# Antibody swaps against an Acetobacteraceae HMA domain

The antibody Fv covered two helices, a loop and neighbouring strands of its target, an HMA domain-containing protein from Acetobacteraceae. All structures and binding effects described here were predicted by computer, and none was measured.

Target sequence: MSETLVLPLTGLKCDGCVRSLTRALEASPAIETATVTLDPPQAHIIFTGPALSREDCALLIQKAGFGTV

Starting design: VH: EVQLVQSGAEVKKPGASVKVSCKASGYTFTDYAMHWVRQAPGQGLEWIGGIAPKFDYAYYRRKFQGRVTMTADTSTSTVYMELSSLRSEDTAVYYCARQDFDEVRAVKRLAYWGQGTLVTVSS VL: DVQVTQSPSSLSASVGDRVTITCRSSQSLYDPNLFFTLSWYLHKPGKAPQLLIYDTSIRASGVPDRFSGSGSGTDFTLTISSLQPEDFATYYCLQRVNAVWTFGQGTKVEIK

Backbone model:
């Protein structure tokens, strides 16, 4: 079974930001699919193998210019 | 328009290193992974590895672990692949290719390619 | 490591022929513990590879409808329904499993 993580986001304001964050996350070899939404503001991440920790995912999101709760 | 423009042909001796560049334009560079693929004369295509530029995170086929390094320079939108300890069998055309994502189908693909860089390794 | 075996290695055909190329993966498309995709490429000497088919059966933008892909489990097929002069090339399948990309060895389609 694929491991998943849902992270609430802060600083996410527009569809362009949704697409940019989604694409940046999916460039990571650990992430198979990322679904980013504005309402609710969150990222639902499906991993290619073992999940990254919540902290590692939050770091990736911070590098992309957004926050997590 | 997405464009990937690679550095020019290289001639190297066995044991040397080569660094090939791939300059991207026409899109947000840090949104997409970049991959390297080669074709030796008379051989098929071979994937070497890829890099996620936003995170400066590179990953390689096991065969190349320890000999290849991929880096990204976000200020110039350029990816580099360096291959060390060159052997004659490393003679090949090296391509960069951008990883795309079909959001509807949730699948990844290599749709945009550079023009290729010939690397010749000879005594 | 995923193994990808392509057959035939080469074939000779005439313009107008139906051509079928197969690709077999050592891992199943339907394995619930794996994510993988299969795509098909055309490659001519001196040119970059060109994406033809991705996600088994989806034609890339600008690819003529004479190209089709299908497959299930471990067996995948590229079909050219009516071969054209520009279709003489080497064809590769490409599989992605767990972030690793693996090409088949290629099928050279030559003029008979």
């Amino acid at each position: 079974m694929s491991e998943t993580l849902v992270l609430p986001l802060t600083g996410l304001k527009c569809d362009g930001c949704v697409r940019s964050l989604t694409r940046a996350l999916e460039a990571s070899p650990a992430i198979e699919t990322a679904t980013v939404t504005l309402d609710p503001p969150q990222a639902h991440i499906i991993f290619t193998g073992p999940a990254l920790s919540r902290e590692d995912c939050a770091l990736l999101i911070q590098k992309a210019g957004f926050g997590t709760v | 328009e997405v464009q990937l423009v690679q550095s020019g042909a290289e001639v190297k001796k066995p044991g040397a290193s080569v660094k090939v560049s791939c300059k991207a334009s026409g899109y947000t560079f840090t949104d997409y992974a970049m991959h390297w693929v080669r074709q030796a004369p008379g051989q098929g295509l071979e994937w070497i590895g890829g890099i996620a530029p936003k995170f400066d995170y590179a990953y390689y086929r096991r065969k190349f672990q320890g000999r290849v390094t991929m880096t990204a320079d976000t200020s110039t939108s350029t990816v580099y692949m360096e291959l060390s300890s060159l052997r004659s069998e490393d003679t090949a055309v090296y391509y960069c290719a951008r990883q795309d994502f079909d959001e509807v189908r949730a699948v990844k693909r290599l749709a945009y390619w550079g023009q290729g860089t010939l690397v010749t390794v000879s005594s | 490591d995923v193994q990808v075996t392509q057959s035939p290695s080469s074939l000779s055909a005439s313009v107008g022929d139906r051509v079928t190329i197969t690709c077999r993966s050592s891992q199943s498309l339907y394995d619930p513990n794996l994510f993988f995709t299969l795509s098909w490429y055309l490659h001519k000497p001196g040119k970059a590879p060109q994406l033809l088919i991705y996600d088994t059966s989806i034609r890339a933008s600008g690819v003529p409808d004479r190209f089709s892909g299908s497959g299930s489990g471990t067996d995948f097929t590229l079909t050219i329904s009516s071969l054209q002069p520009e279709d003489f090339a080497t064809y590769y399948c490409l599989q992605r499993v767990n972030a690793v990309w693996t090409f088949g060895q290629g099928t050279k389609v030559e003029i008979k």

Numbering runs sequentially along each chain, without an antibody scheme. Initially, the heavy-chain loops lay over the target helix bearing S20, R23, E26 and A27, reaching P29 in the following loop and K63 and A64 on the second helix. The light chain met the target's N-terminus and strand residues E32 and I46. Each mutant was built on the current lead, beginning with the starting design, and compared with it.

## Heavy-chain D31L

Heavy-chain D31L ranked far worse. The CDR-H1 aspartate had hydrogen-bonded to target S20 and rested against R23, whereas the mutant could not be placed reliably. Leucine probably suited this polar patch poorly, having neither charge nor a side-chain hydrogen-bond acceptor.

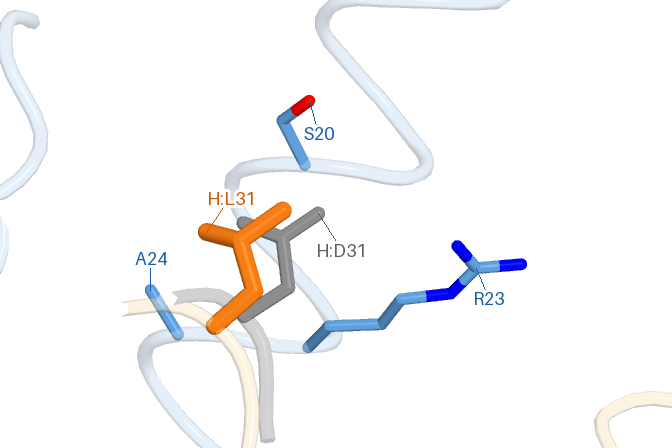
Heavy-chain D31L is shown with the old side chain gray, the new one orange, and target S20, R23 and A24 blue. Each close-up shows one of several predicted models, with close polar atoms joined by dashes; a bond that most other predictions lack is treated as absent in the text.

## Heavy-chain Q99V and F101I

Together, heavy-chain Q99V and F101I underperformed in silico. In CDR-H3, the glutamine had grazed target E26 and A27, and the phenylalanine had leaned on E26. The mutant's placement was uncertain, and neither swap could be blamed individually.

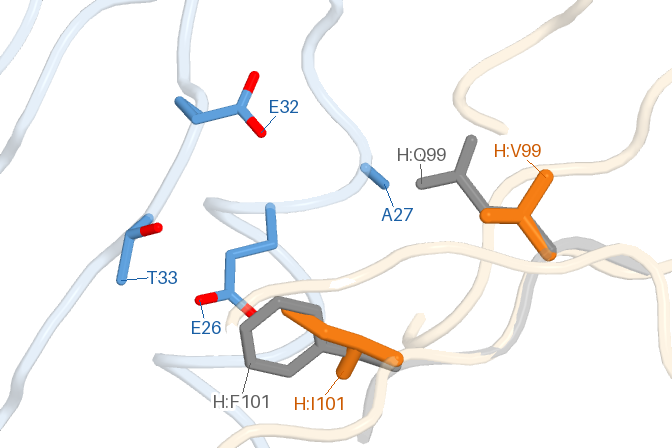
Heavy-chain Q99V and F101I are overlaid on the earlier pose beside target E26, A27, E32 and T33.

## Heavy-chain T30L

Heavy-chain T30L was predicted to impair binding severely. This CDR-H1 threonine had only brushed target A24, and no dependable pose emerged with leucine. So slight a contact did not explain the loss.

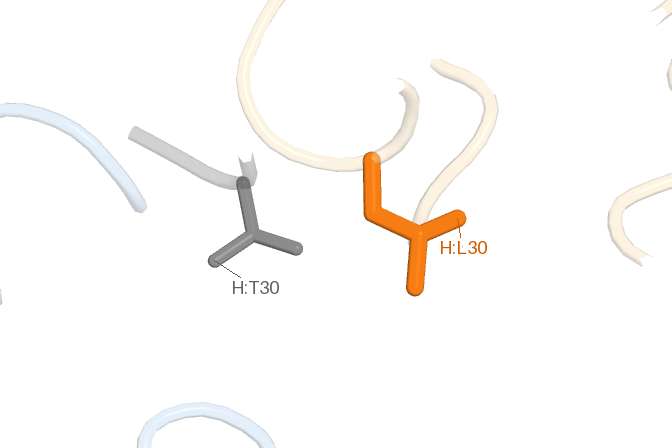
Heavy-chain T30L appears with no target residue close enough to draw.

## Light-chain F35Y

Light-chain F35Y was expected to reduce affinity. The CDR-L1 phenylalanine had nestled against target S2, E32 and I46. Tyrosine's extra hydroxyl may have been hard to accommodate there, although the mutant's structure was too uncertain to confirm this.

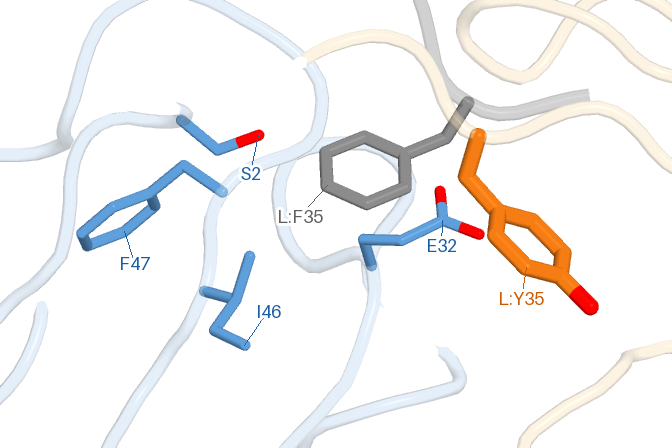
Light-chain F35Y is shown with target S2, E32, I46 and F47.

## Heavy-chain K54L

Heavy-chain K54L ranked better and became the current lead. The CDR-H2 lysine had touched target A24 and A64. Leucine lay against K63 and A64 instead, while heavy-chain F55 gained a contact with target S28. A nonpolar side chain plausibly fitted the methyl group of target A64 and the hydrocarbon stem of K63, while removing a positive charge near that lysine.

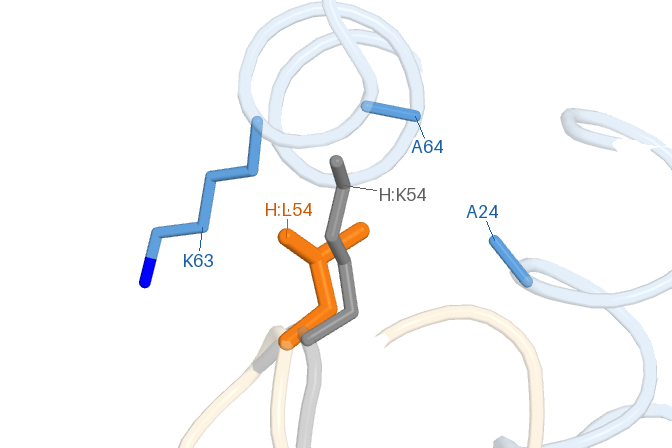
Heavy-chain K54L is shown with target A24, K63 and A64.

## Heavy-chain D31E

Heavy-chain D31E was expected to enhance affinity and was carried forward. Aspartate had hydrogen-bonded to target S20 and touched R23. Glutamate kept both interactions, rested against S20 and added a salt bridge to R23. Its extra methylene probably gave the carboxylate enough reach to engage both residues.

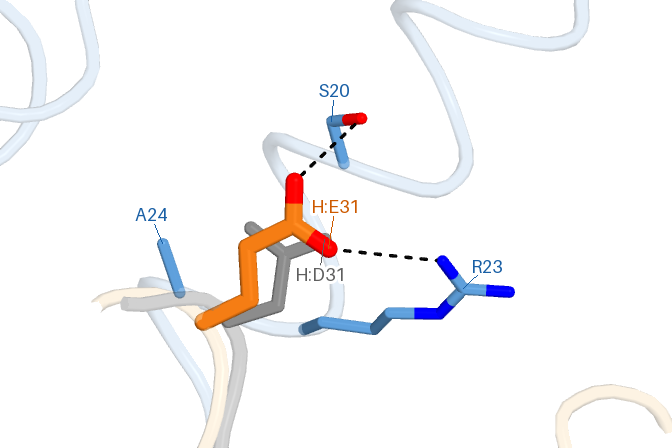
Heavy-chain D31E appears beside target S20, R23 and A24.

## Heavy-chain A52V

The heavy-chain A52V mutant was expected to be a weaker binder. Both side chains at this CDR-H2 position contacted target A27, so valine added bulk without finding another partner. The space may have been too tight for a branched residue.

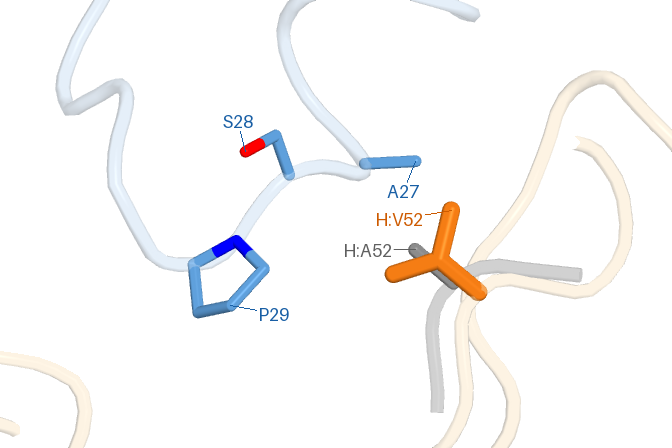
Heavy-chain A52V is shown with target A27, S28 and P29.

## Heavy-chain E31H and Y59F

Combining heavy-chain E31H and Y59F produced a mutant that ranked far worse. Histidine held no consistent target contact, giving up glutamate's bonds to S20 and R23, and the ring at heavy-chain 59 moved from target P29 to T48.

The antibody shifted as a whole. Heavy-chain A33 and A52 traded target A27 for P29, heavy-chain Y32 lost target R23, and heavy-chain F55 reached target L52. Losing the acidic anchor may have allowed this slide, but the two swaps were not tested separately.

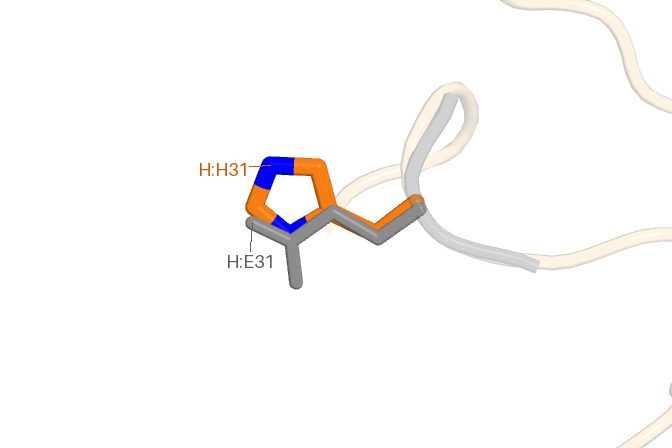
Heavy-chain E31H is shown with the old binder overlaid on the new pose and no target residue near enough to draw.

## Light-chain N33L

Light-chain N33L ranked about level with the current lead and was not kept. In that lead the CDR-L1 asparagine had only skimmed target M1, and leucine found no lasting partner. This contact with the target's N-terminus appeared dispensable.

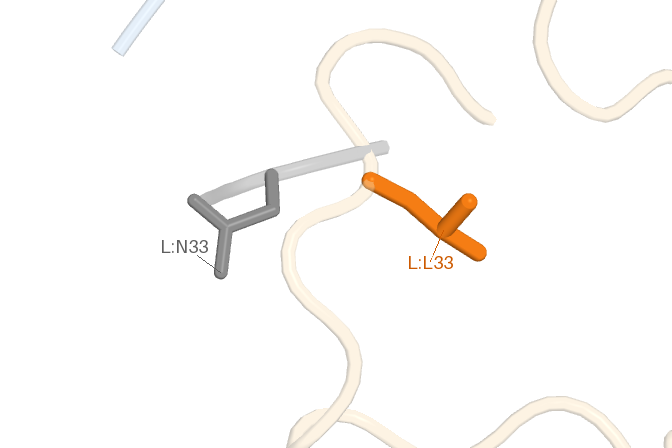
Light-chain N33L is shown with the old binder superimposed on the new pose and no target residue within drawing range.

## Heavy-chain L54H and Y57D

The heavy-chain L54H and Y57D pair underperformed badly in silico. Histidine retained leucine's contacts with target K63 and A64 and added hydrogen bonds to their backbone. Aspartate still touched target P29, as tyrosine had, but light-chain A99 lost its contact with that proline. Aromatic rings generally complement proline better than carboxylates do, which offers one explanation, though either swap could have been responsible. Extra hydrogen bonds did not guarantee a better prediction.

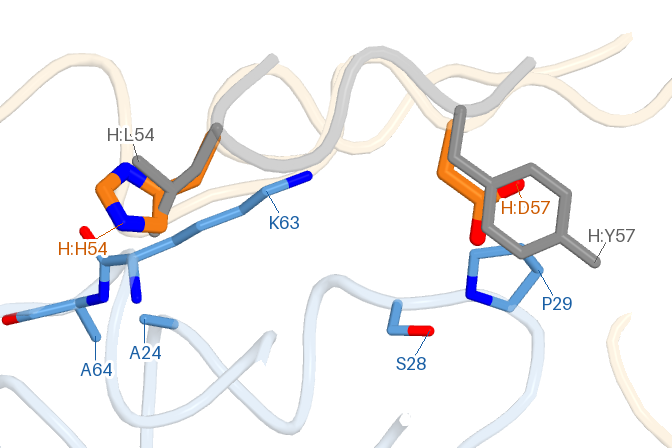
Heavy-chain L54H and Y57D appear with target A24, S28, P29, K63 and A64.

## Heavy-chain E31S

Heavy-chain E31S was expected to reduce affinity sharply. Serine still touched target R23 but lost the salt bridge and the hydrogen bond to S20. Heavy-chain Q99 also lost its hydrogen bond to the target E26 backbone. Polarity alone seemed insufficient without an acid's charge and reach.

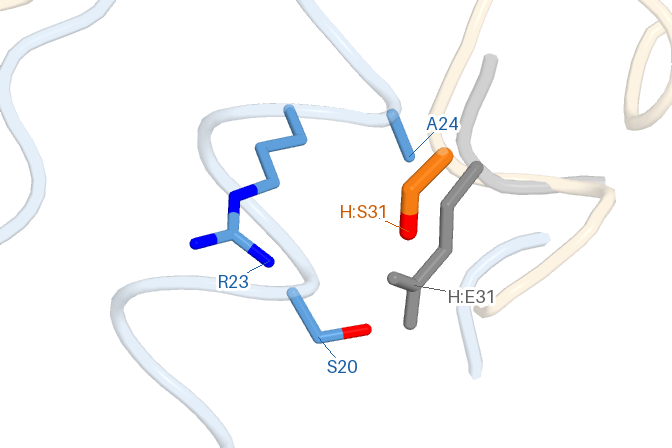
Heavy-chain E31S is shown with target S20, R23 and A24.

## Heavy-chain E31F

Heavy-chain E31F ranked far worse than the current lead. The mutant had no trustworthy pose, and phenylalanine could not reproduce glutamate's polar bonds to target S20 and R23. As with leucine here, hydrophobic bulk appeared a poor substitute for a carboxylate.

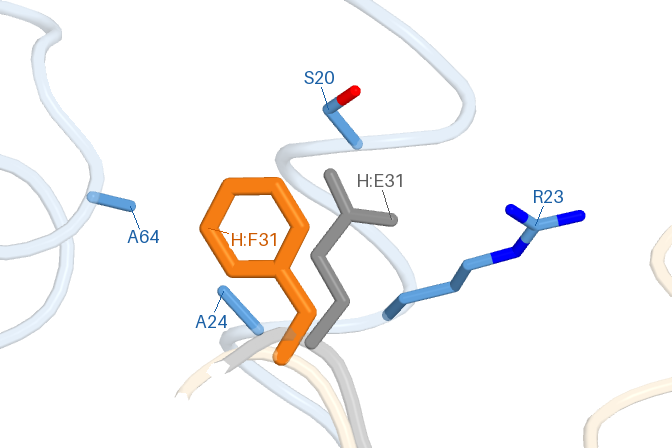
Heavy-chain E31F appears beside target S20, R23, A24 and A64.

## Heavy-chain A52S and Q99V

Heavy-chain A52S with Q99V was predicted to impair binding greatly. Alanine had sat against target A27, and glutamine had hydrogen-bonded to the E26 backbone, but the mutant's contacts could not be assigned confidently. Serine added polarity at a nonpolar contact and valine removed an amide, so either or both may have contributed.

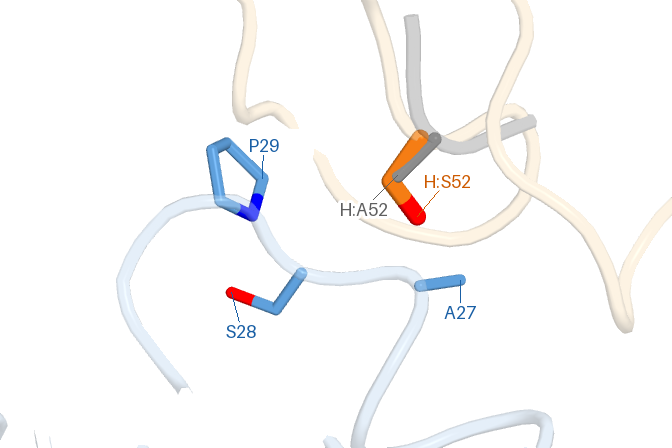
Heavy-chain A52S is shown with target A27, S28 and P29.

## Heavy-chain E103Y

Heavy-chain E103Y left predicted binding essentially unchanged and was not retained. The CDR-H3 glutamate had touched target R19 and formed a salt bridge with R23, whereas tyrosine lay along R19 and T22. The new packing may have offset the lost charge pair.

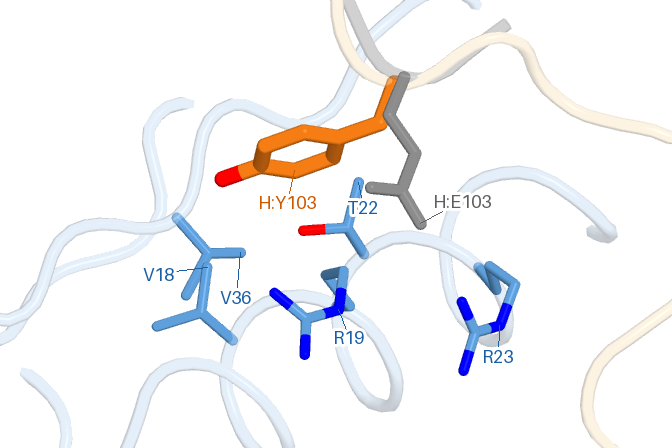
Heavy-chain E103Y appears with target V18, R19, T22, R23 and V36.

## Heavy-chain F101V and A106K

The mutant carrying heavy-chain F101V and A106K outperformed the current lead in silico and replaced it. Phenylalanine had made only glancing contact with target T22 and E26, and valine stayed marginal at E26. Where alanine had grazed target T33, lysine rested against it, formed a salt bridge with E26 and hydrogen-bonded to the A34 backbone. These CDR-H3 contacts offered a plausible explanation, but neither swap was tested alone, so the gain belonged to the pair.

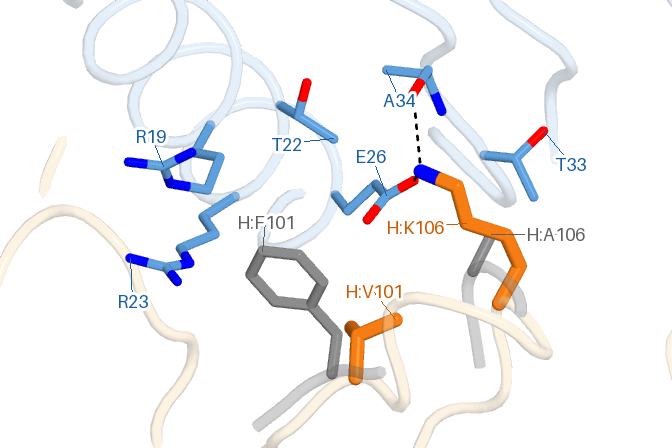
Heavy-chain F101V and A106K are shown with target R19, T22, R23, E26, T33 and A34.

## Heavy-chain Y59M

Heavy-chain Y59M ranked about the same, leaving the current lead in place. Methionine contacted target P29 as tyrosine had, suggesting that nonpolar surface mattered more than an aromatic ring at this CDR-H2 position.

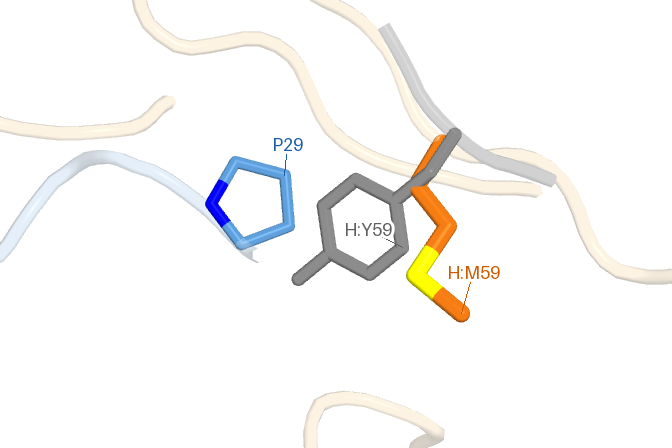
Heavy-chain Y59M appears beside target P29.

## The resulting design

The best design carried heavy-chain D31E, K54L, F101V and A106K. It ranked far better than the start, and its interface was predicted with confidence.

Final design: VH: EVQLVQSGAEVKKPGASVKVSCKASGYTFTEYAMHWVRQAPGQGLEWIGGIAPLFDYAYYRRKFQGRVTMTADTSTSTVYMELSSLRSEDTAVYYCARQDVDEVRKVKRLAYWGQGTLVTVSS VL: DVQVTQSPSSLSASVGDRVTITCRSSQSLYDPNLFFTLSWYLHKPGKAPQLLIYDTSIRASGVPDRFSGSGSGTDFTLTISSLQPEDFATYYCLQRVNAVWTFGQGTKVEIK

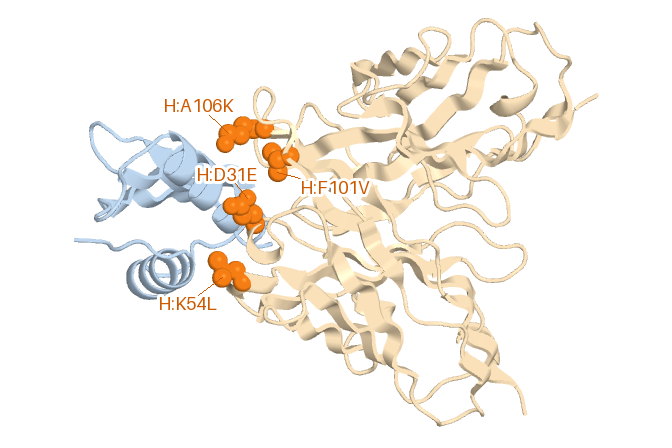
The whole final complex is shown with the target pale blue, the binder pale orange and the side chains that differ from the start as orange spheres.

## What this target wants from a binder

The predictions favored complementary charges along the target's first helix. The clearest preference was for an acid at heavy-chain 31, ideally glutamate, engaging target S20 and R23. Target E26 paired with heavy-chain K106, introduced alongside V101, while its backbone bonded to heavy-chain Q99 and K108. On the adjacent strand, target E32 paired with light-chain R96, which, like heavy-chain K108, was never varied.

Elsewhere, the predictions favored closely fitting nonpolar side chains: a small alanine at heavy-chain 52 against target A27, leucine at heavy-chain 54 against target K63 and A64, and phenylalanine at light-chain 35 against the strands. Heavy-chain F55 spanned both helices, and heavy-chain Y57 covered target P29. Heavy-chain 59 and 103 and light-chain 33 each tolerated a single swap.

The predictions argued against removing the acid at heavy-chain 31, placing leucine at heavy-chain 30 or valine at 52, or adding a hydroxyl to light-chain F35. Heavy-chain Q99V, A52S, L54H, Y57D and Y59F appeared only in unfavorable pairs, so their individual costs remained unresolved.